Target, YcfA family protein: MGKYEKLLFQILRGSSDANISFSDLVKLLSHFGFEMRVKGSHHIFRKDGVEERPNLQKEGSKAKPYQVKQVRNLILKYKLGDEE

Starting nanobody, with both chains numbered sequentially from the first residue shown: QVQLVESGGGLVQAGGSLRLSCAASGILSSFFYVGWYRQAPGKERELVAGIIIGFGVTYYADSVKGRFTISRDNAKNTVYLQMNSLKPEDTAVYYCAADKGPGLEYSYWGQGTQVTVSS

Co-folded model of the target and the binder:
Amino acid sequence: MGKYEKLLFQILRGSSDANISFSDLVKLLSHFGFEMRVKGSHHIFRKDGVEERPNLQKEGSKAKPYQVKQVRNLILKYKLGDEE
Amino acid sequence: QVQLVESGGGLVQAGGSLRLSCAASGILSSFFYVGWYRQAPGKERELVAGIIIGFGVTYYADSVKGRFTISRDNAKNTVYLQMNSLKPEDTAVYYCAADKGPGLEYSYWGQGTQVTVSS
């Protein structure tokens, strides 16, 4: 977890939303077991047990704050990473 | 009105240890985030360690990783910072701060406790 613990902390804390790499956000979702399909700039995620199918559109190297908030809300709703 | 009170600071020789306490006047589990910050004279305040209360996810600044440990005791409504292998550059006023949700919705700060590490 150590590599992703810092990123998870940043996302959950919510004070750095404008400063999260899009690729790091995608990697975090993969770490949580989401499968991803890419259609153009759209990154579409799915995981068994998760109702939502997030559709994250890449618009440069940084994730947009609303995308970070969307992922944070998923983490909070499904307790992703909460086993400690 | 929620209050945070730091304690446990003092003078210690390099290589020594201190444990800081941050006592909350309310229920600790009502906070989402608690962090320890430090500020030396003439320097910017920096985050040293943080914990997401509900998740137990922790963060450590690179300068203290492996030496400092943040922990919590919900029954005592207290967050701790165990500081081992202290160095003169750790000398600062240490503050605890807390928020009740993601983002900077509300920030509650203590008054600070001085830590001085002599060579």
């Amino acid at each position: 977890m150590g590599k992703y613990e810092k990123l998870l902390f940043q996302i959950l804390r919510g004070s750095s939303d404008a400063n999260i790499s899009f690729s790091d956000l995608v990697k975090l979702l993969s770490h949580f077991g989401f499968e991803m399909r890419v259609k153009g700039s759209h990154h579409i995620f799915r995981k068994d047990g998760v109702e939502e199918r997030p559709n994250l559109q890449k618009e440069g190297s940084k994730a947009k704050p609303y995308q970070v908030k969307q992922v944070r809300n998923l983490i909070l709703k499904y307790k992703l990473g909460d086993e400690e | 009105q929620v209050q945070l009170v730091e304690s446990g600071g003092g003078l210690v020789q390099a290589g020594g240890s201190l444990r800081l306490s941050c006592a909350a006047s309310g229920i600790l589990s009502s906070f989402f985030y608690v962090g320890w910050y430090r500020q030396a004279p003439g320097k910017e305040r920096e985050l040293v360690a943080g914990i997401i209360i509900g998740f137990g996810v922790t963060y450590y600044a690179d300068s203290v990783k492996g030496r400092f440990t943040i922990s919590r005791d919900n029954a005592k409504n207290t967050v701790y910072l165990q500081m081992n292998s202290l160095k003169p550059e750790d000398t600062a006023v240490y503050y605890c701060a807390a928020d009740k949700g993601p983002g900077l919705e509300y920030s509650y700060w203590g008054q600070g406790t001085q830590v001085t590490v002599s060579s």

The complexes described here, and every statement about how well they bind, come from computation; nothing has been measured.

### Step 1: G54A, F55Y, Y59E, L104P

Four swaps are made together on the starting sequence, which serves as the first parent sequence: G54A, F55Y and Y59E in CDR2, and L104P in CDR3. Predicted binding is strongly reduced, and the parent sequence stays as it is. In the parent, the binder's Phe55 lies against the target's Leu12, Ile75, Leu76, Lys79 and Asp82, while Tyr59 covers the target's Lys6 and Phe9. Gly54 and Leu104 make only slight contact, with Asp82 and Arg13 respectively. With the four swaps the model finds no well-defined arrangement, so the new contacts cannot be read. One possible factor is that Tyr55 brings a polar hydroxyl to a largely greasy patch, but the four effects cannot be separated.

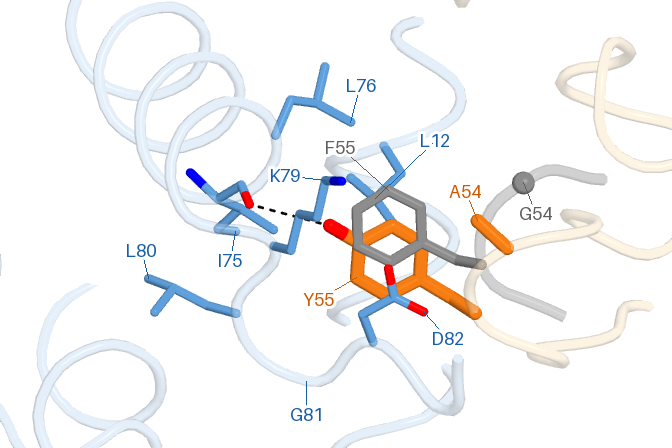
Close-up of G54A and F55Y, with the old side chains in gray, the new ones in orange and target residues including Leu12, Ile75, Leu76 and Asp82 in blue. In every panel, a dashed line is a polar contact in that particular model; some don't hold up in repeat predictions, and the text doesn't count them.

### Step 2: F55W, Y59K

Two CDR2 positions change again, this time as F55W and Y59K. Predicted binding is improved, and both swaps are carried into the new parent sequence. Trp55 keeps all the target contacts of Phe55 and adds Leu8 and Gly81, while its side chain also hydrogen-bonds to the backbone of the target's Leu80. Lys59 still rests on the target's Phe9 but gives up Lys6. Nearby, the binder's Gly54 gains a backbone-to-backbone hydrogen bond with the target's Glu83, and the binder's framework residue Arg72 forms a salt bridge with the same glutamate. The larger aromatic surface of tryptophan probably suits this patch, though the pair was tested only together.

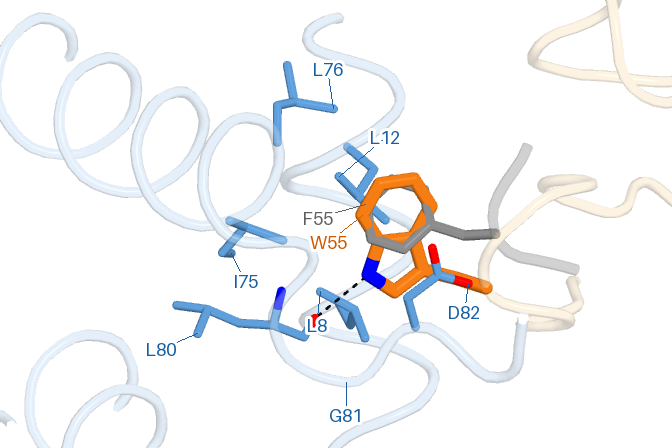
Close-up of F55W, with the target's Leu8, Leu12, Ile75, Leu76 and Leu80 among the residues drawn.

### Step 3: T58H, D99I

The swaps are T58H in CDR2 and D99I in CDR3. Together they are predicted to destabilize the complex by a large margin, and neither is kept. In the parent sequence, Thr58 hydrogen-bonds to the target's Glu5 through both its backbone and its side chain, and Asp99 forms a salt bridge with the target's Arg13. The changed sequence gives no dependable pose, so what His58 and Ile99 would touch is unknown. Isoleucine carries no charge and cannot replace the salt bridge, which may account for part of the loss; the share due to His58 is unclear.

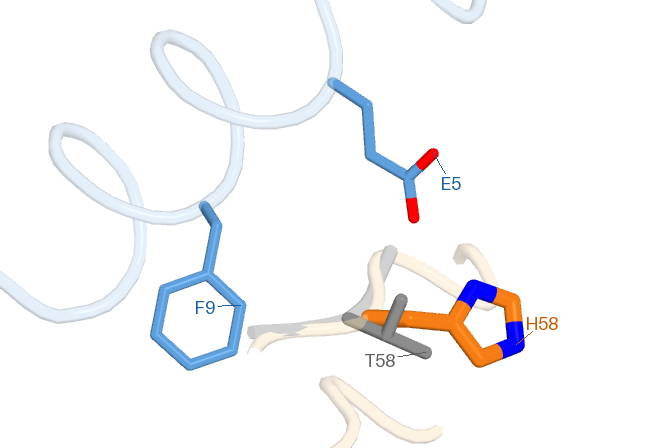
Close-up of T58H, with the variant laid onto the parent's pose and the target's Glu5 and Phe9 drawn.

### Step 4: G50E

A single swap, G50E, puts an acidic side chain at the start of CDR2. Predicted binding is reduced, so the parent sequence keeps Gly50. That glycine only grazes the target's Phe9, whereas Glu50 packs against Phe9 and Arg13 and forms a salt bridge with Arg13. The gain is offset elsewhere: the binder's Asp99 loses its own salt bridge with Arg13, and Tyr33 no longer packs on Phe9. In CDR3, the backbone of Gly103 makes an added hydrogen bond to Arg13, and Leu104 now packs on the target's Ser15. The likely reading is that two acidic residues compete for one arginine, so the new charge pair replaces an old one rather than adding to it.

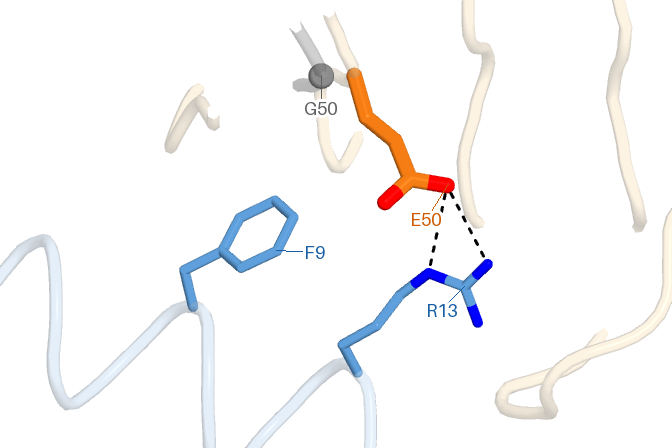
Close-up of G50E, with the target's Phe9 and Arg13 drawn.

### Step 5: Y33I, G54H

Here Y33I in CDR1 is combined with G54H in CDR2. The result is reduced predicted binding, and the parent sequence is unchanged. The direct contacts look much the same: Ile33 packs on the target's Phe9 and Arg13 as Tyr33 did, and His54 retains the backbone-to-backbone hydrogen bond with Glu83. The difference appears in CDR3, where Asp99 loses its salt bridge with Arg13 while Gly103 and Leu104 gain backbone hydrogen bonds to that arginine and Leu104 packs on it. Loss of the charge pair may outweigh those gains, but which swap causes the shift is not resolved.

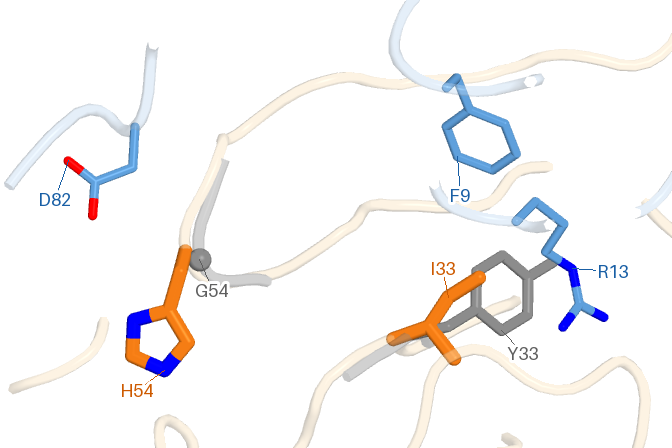
Close-up of Y33I and G54H, with the target's Phe9, Arg13 and Asp82 drawn.

### Step 6: K100S

One CDR3 swap, K100S, exchanges a long, positively charged side chain for a small, neutral one. It is predicted to stabilize the complex, and Ser100 joins the parent sequence. Neither Lys100 nor Ser100 holds a steady contact with the target, and no other contact is seen to change. The swap was made alone, so the gain belongs to it, but the contacts do not explain it.

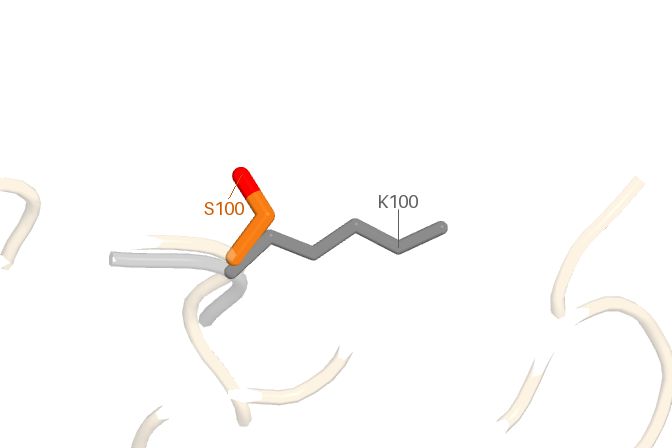
Close-up of K100S, where no target residue is close enough to be drawn.

### Step 7: Y33F, V57I, K59R, P102Y

Four swaps are spread over the three loops: Y33F in CDR1, V57I and K59R in CDR2, and P102Y in CDR3. Predicted binding falls by a large amount, and all four are dropped. Most direct packing survives. Phe33 still meets the target's Phe9 and Arg13, Ile57 still meets Glu5, Leu8 and Phe9, and Tyr102 adds Gly14 to the contact that Pro102 had with the target's Arg72. However, Arg59 now sits near the target's Lys6, Phe32 loses Leu76, and Thr58 loses both hydrogen bonds to Glu5. Repulsion between the like charges of Arg59 and Lys6 may contribute, but no single swap can be blamed.

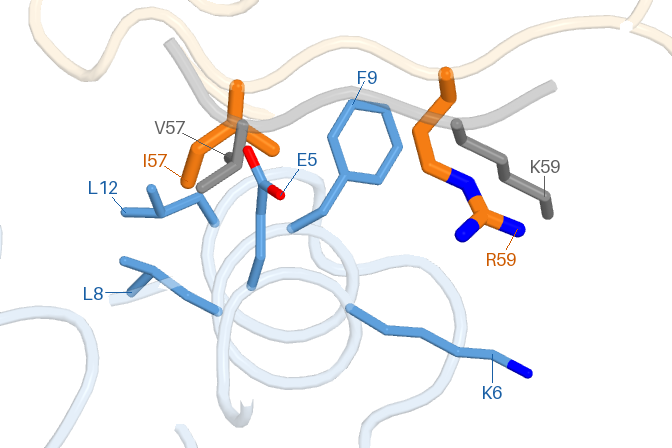
Close-up of V57I and K59R, with the target's Glu5, Lys6, Leu8, Phe9 and Leu12 drawn.

### Step 8: F32L, G54R

F32L in CDR1 is paired with G54R in CDR2. As a pair they are predicted to destabilize the complex severely, and the parent sequence remains in place. There, Phe32 packs on the target's Leu12 and Leu76, and Gly54 shares a backbone-to-backbone hydrogen bond with Glu83. The model settles on no clear pose for the pair, so it cannot be said whether Arg54 reaches the acidic residues near this site. The contacts leave the size of the loss unexplained.

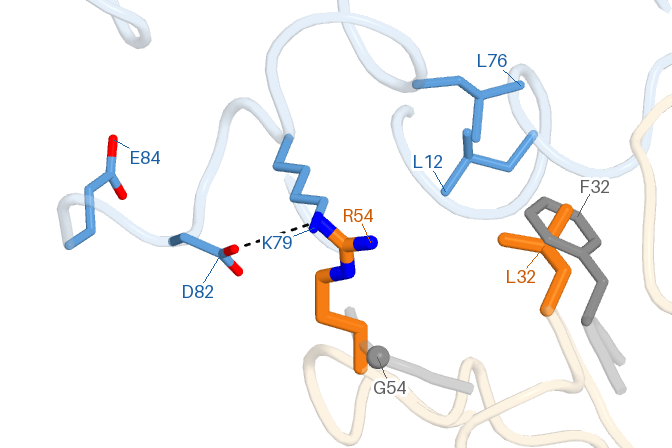
Close-up of F32L and G54R, with the target's Leu12, Leu76, Lys79, Asp82 and Glu84 drawn.

### Step 9: F32W, Y33H, K59R, P102R

This step combines F32W and Y33H in CDR1 with K59R in CDR2 and P102R in CDR3. Predicted binding is much reduced, and none of the four is retained. The residues they replace all touch the target: Phe32 at Leu12 and Leu76, Tyr33 at Phe9 and Arg13, Lys59 at Phe9, and Pro102 at Arg72. No reliable arrangement emerges after the change. P102R would place a positive charge where the parent sequence meets the target's own Arg72, a plausible source of repulsion, although the other three swaps may matter as much.

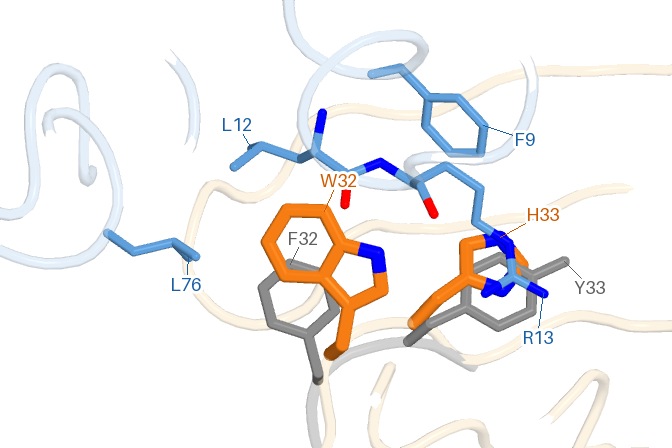
Close-up of F32W and Y33H, with the variant laid onto the parent's pose and the target's Phe9, Leu12, Arg13 and Leu76 drawn.

### Step 10: V57Y, T58K

Two neighbors in CDR2 change, as V57Y and T58K. The outcome is a large drop in predicted binding, and the parent sequence keeps Val57 and Thr58. Val57 packs on the target's Glu5, Leu8 and Phe9, and Thr58 hydrogen-bonds to Glu5 through backbone and side chain. The changed pair yields no trustworthy pose. Tyrosine is far bulkier than valine and may not fit where Val57 lies, but T58K could be equally responsible.

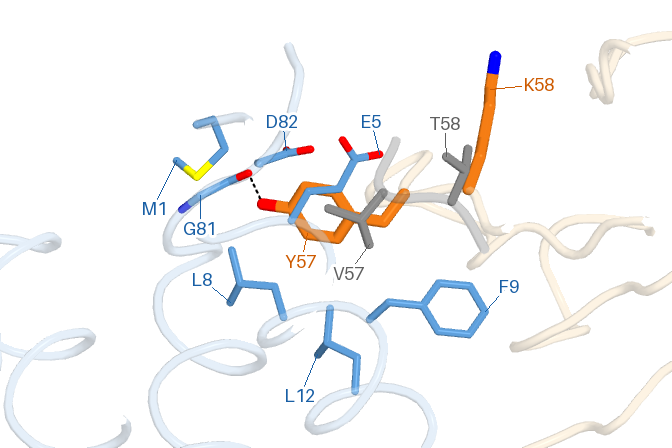
Close-up of V57Y and T58K, with the target's Glu5, Leu8, Phe9 and Leu12 among the residues drawn.

### Step 11: F32L, G54R, G101E, L104G

F32L and G54R return, now accompanied by two CDR3 swaps, G101E and L104G. Predicted binding is improved, and all four enter the parent sequence. Arg54 forms salt bridges with the target's Asp82 and Glu84, packs on both and on Lys79, and keeps the backbone hydrogen bond with Glu83. Leu32 touches Leu12 and Leu76 only lightly, less than Phe32 did. Glu101, like Gly101, has no steady contact with the target, and Gly104 grazes Arg13 much as Leu104 did. Opposite charges probably make Arg54 favorable in this setting. Since F32L and G54R fared badly without the CDR3 swaps, that setting seems to matter, but the contacts do not show how G101E or L104G helps.

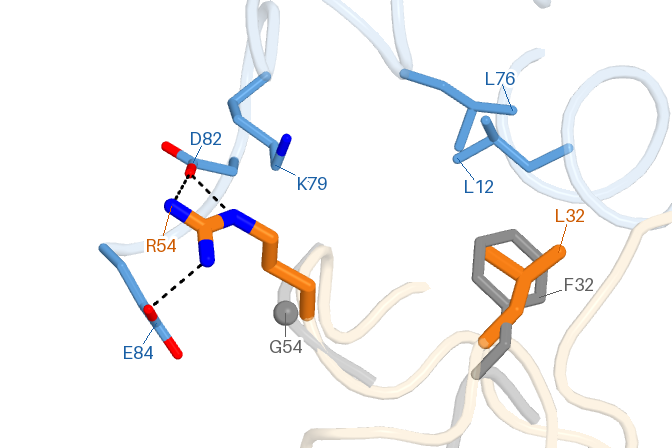
Close-up of F32L and G54R, with the target's Leu12, Leu76, Lys79, Asp82 and Glu84 drawn.

### Step 12: T58Q

T58Q is made alone in CDR2. Predicted binding is essentially unchanged, and the parent sequence keeps Thr58. Both of the threonine's hydrogen bonds to the target's Glu5 disappear, and Gln58 merely brushes Phe9. These bonds therefore seem to add little to the predicted binding, or else their loss is balanced by something the contacts do not reveal.

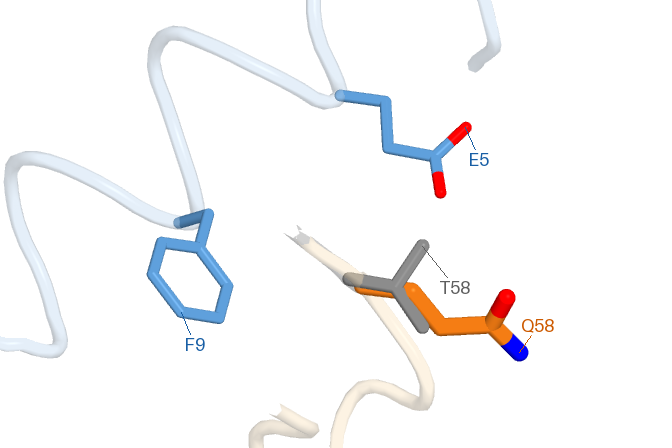
Close-up of T58Q, with the target's Glu5 and Phe9 drawn.

### Step 13: R54S, W55Y

The adjacent CDR2 swaps R54S and W55Y are tested together. They are predicted to destabilize the complex strongly, and Arg54 and Trp55 stay. Ser54 only skims the target's Asp82, having lost the salt bridges to Asp82 and Glu84 and the backbone bond to Glu83. Tyr55 keeps much of tryptophan's packing and hydrogen-bonds through its side chain to the backbones of Ile75 and Leu80, but it no longer packs on Leu76 or Lys79. The binder's Arg72 also loses its salt bridge with Glu83. Loss of charge pairing with this acidic stretch is a likely cause, with the smaller aromatic ring a possible second.

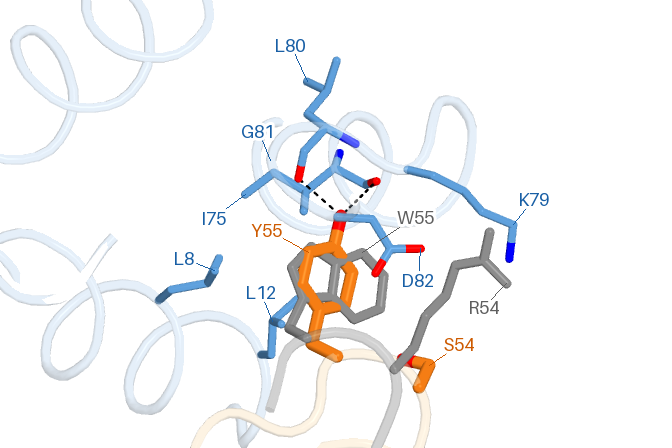
Close-up of R54S and W55Y, with the target's Leu12, Ile75, Leu80, Asp82 and others drawn.

### Step 14: L32A

The only swap is L32A, in CDR1. Predicted binding is greatly reduced, and Leu32 is kept. Leucine's light touch on the target's Leu12 and Leu76 vanishes with alanine. The effects spread to CDR2: Arg54 stops packing on Asp82, loses its backbone bond to Glu83 and comes near the like-charged Lys79, while the binder's Arg72 loses its salt bridge with Glu83. Alanine is probably too small to fill the space beside the two leucines, and here the whole loss can be assigned to one position.

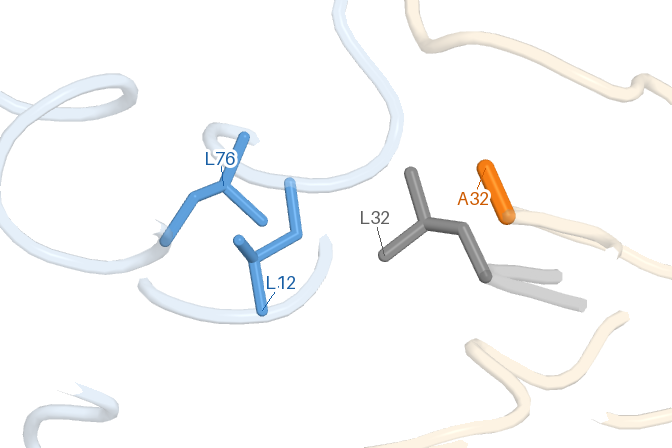
Close-up of L32A, with the target's Leu12 and Leu76 drawn.

### Step 15: G56Y, D99W

G56Y in CDR2 is joined by D99W in CDR3. Predicted binding drops sharply, leaving the parent sequence as before. Tyr56 packs on the target's Glu83, where Gly56 had only brushed Glu5 and Glu83. Trp99 scarcely meets Arg13, and the salt bridge made by Asp99 is gone, as is the one between the binder's Arg72 and the target's Glu83. Tryptophan has no charge to offer Arg13, which may explain part of the loss, though G56Y cannot be excluded.

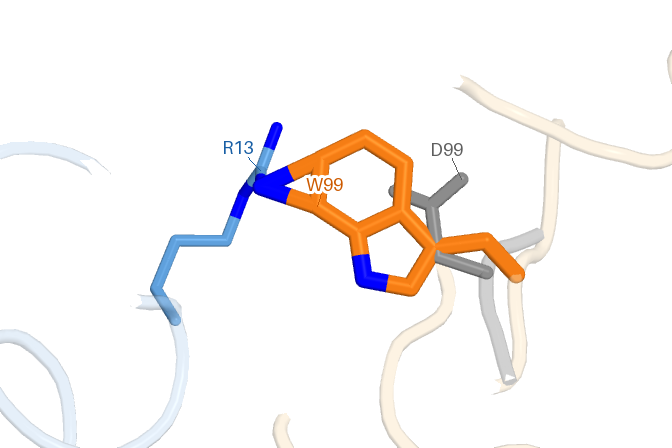
Close-up of D99W, with the target's Arg13 drawn.

### Step 16: D99Q, G103F

Two CDR3 swaps, D99Q and G103F, are made at once. The complex is predicted to be strongly destabilized, and both are left out. Gln99 still reaches the target's Arg13, but with a hydrogen bond instead of a salt bridge. Phe103 keeps the backbone-to-backbone bond with Arg13 and adds packing on Gly14. Meanwhile Arg54 loses its backbone bond to Glu83, and Val57 loses Leu8. A neutral side chain probably holds Arg13 less firmly than an acidic one, but the bulk of Phe103 may also play a part.

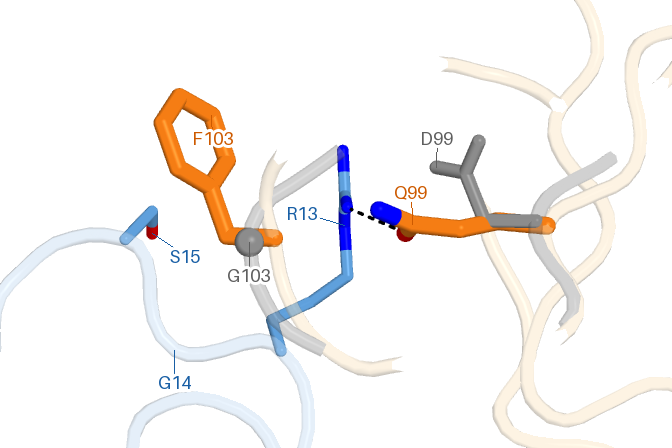
Close-up of D99Q and G103F, with the target's Arg13, Gly14 and Ser15 drawn.

### Step 17: Y33F, R54Y, V57S, G104D

This set holds Y33F in CDR1, R54Y and V57S in CDR2, and G104D in CDR3. Predicted binding is reduced by a wide margin, so the parent sequence is not altered. It loses a well-defined pose along with the residues that met Phe9 and Arg13 (Tyr33), Asp82 and Glu84 (Arg54), and Glu5, Leu8 and Phe9 (Val57). Tyrosine cannot supply arginine's positive charge opposite the acidic residues, which is one probable factor among four swaps.

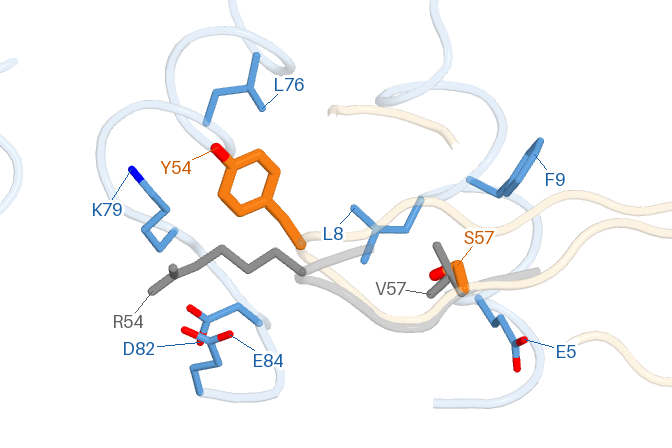
Close-up of R54Y and V57S, with the variant laid onto the parent's pose and the target's Leu8, Phe9, Asp82 and Glu84 among the residues drawn.

### Step 18: Y33R, T58D

Y33R in CDR1 is paired with T58D in CDR2. Predicted binding is again much reduced, and neither swap is adopted. Tyr33 packs on the target's Phe9 and Arg13, and Thr58 bonds to Glu5; no clear pose replaces these contacts. Each swap would bring a charge toward a target residue of the same sign, Arg33 toward Arg13 and Asp58 toward Glu5, so repulsion is a reasonable inference. Their separate contributions are unknown.

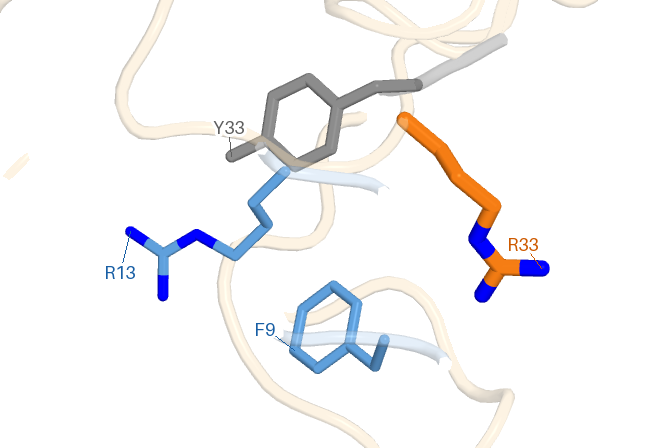
Close-up of Y33R, with the target's Phe9 and Arg13 drawn.

### The final sequence

The best design overall is the parent sequence formed at step 11. It differs from the start by F32L, G54R, F55W, Y59K, K100S, G101E and L104G, and its predicted binding is far better than that of the starting sequence.

Final nanobody: QVQLVESGGGLVQAGGSLRLSCAASGILSSFLYVGWYRQAPGKERELVAGIIIRWGVTKYADSVKGRFTISRDNAKNTVYLQMNSLKPEDTAVYYCAADSEPGGEYSYWGQGTQVTVSS

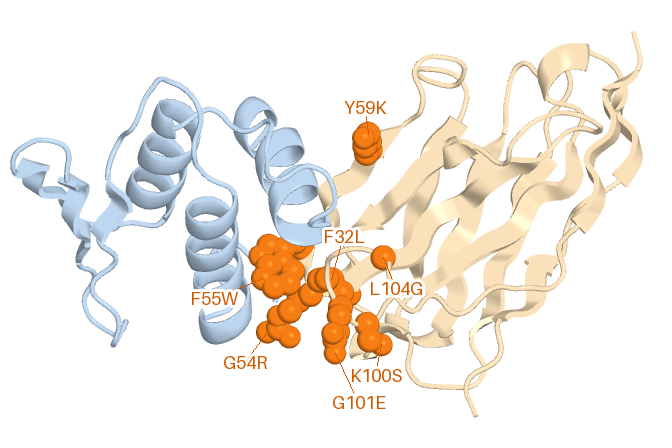
The whole final complex, with the target in pale blue, the binder in pale orange and the side chains that differ from the start as orange spheres.

### What this target wants from a binder

The predictions favor a broad aromatic side chain at position 55, set against the target's Leu8, Leu12, Ile75 and Leu76. Tryptophan is the best found; tyrosine appears only in sets that lose binding. Beside it, position 54 favors a positive charge facing Asp82 and Glu84, but arginine helped only when the CDR3 swaps G101E and L104G came with it.

Position 32 needs a greasy side chain of some size near Leu12 and Leu76. Leucine serves in the final design, while alanine alone costs a great deal. Position 99 favors an acidic residue to pair with Arg13: isoleucine, tryptophan and glutamine all occur in losing sets, and a second acid at position 50 is unhelpful.

Tyr33 and Val57, which pack around Phe9, are best left alone, since every set that changes either one loses predicted binding, though neither was tested singly. Lysine at 59 is acceptable beside Trp55, whereas arginine and glutamate there appear only in losing sets. Position 58 is more tolerant, at least of glutamine. Serine at 100 helps for reasons the contacts do not show.

The main things to avoid are a positive charge near the target's Arg13 or Arg72, a negative one near Glu5, and the loss of the charge pairs with Arg13, Asp82 and Glu84. These cautions rest partly on swaps made together, so they are best treated as expectations to test one position at a time.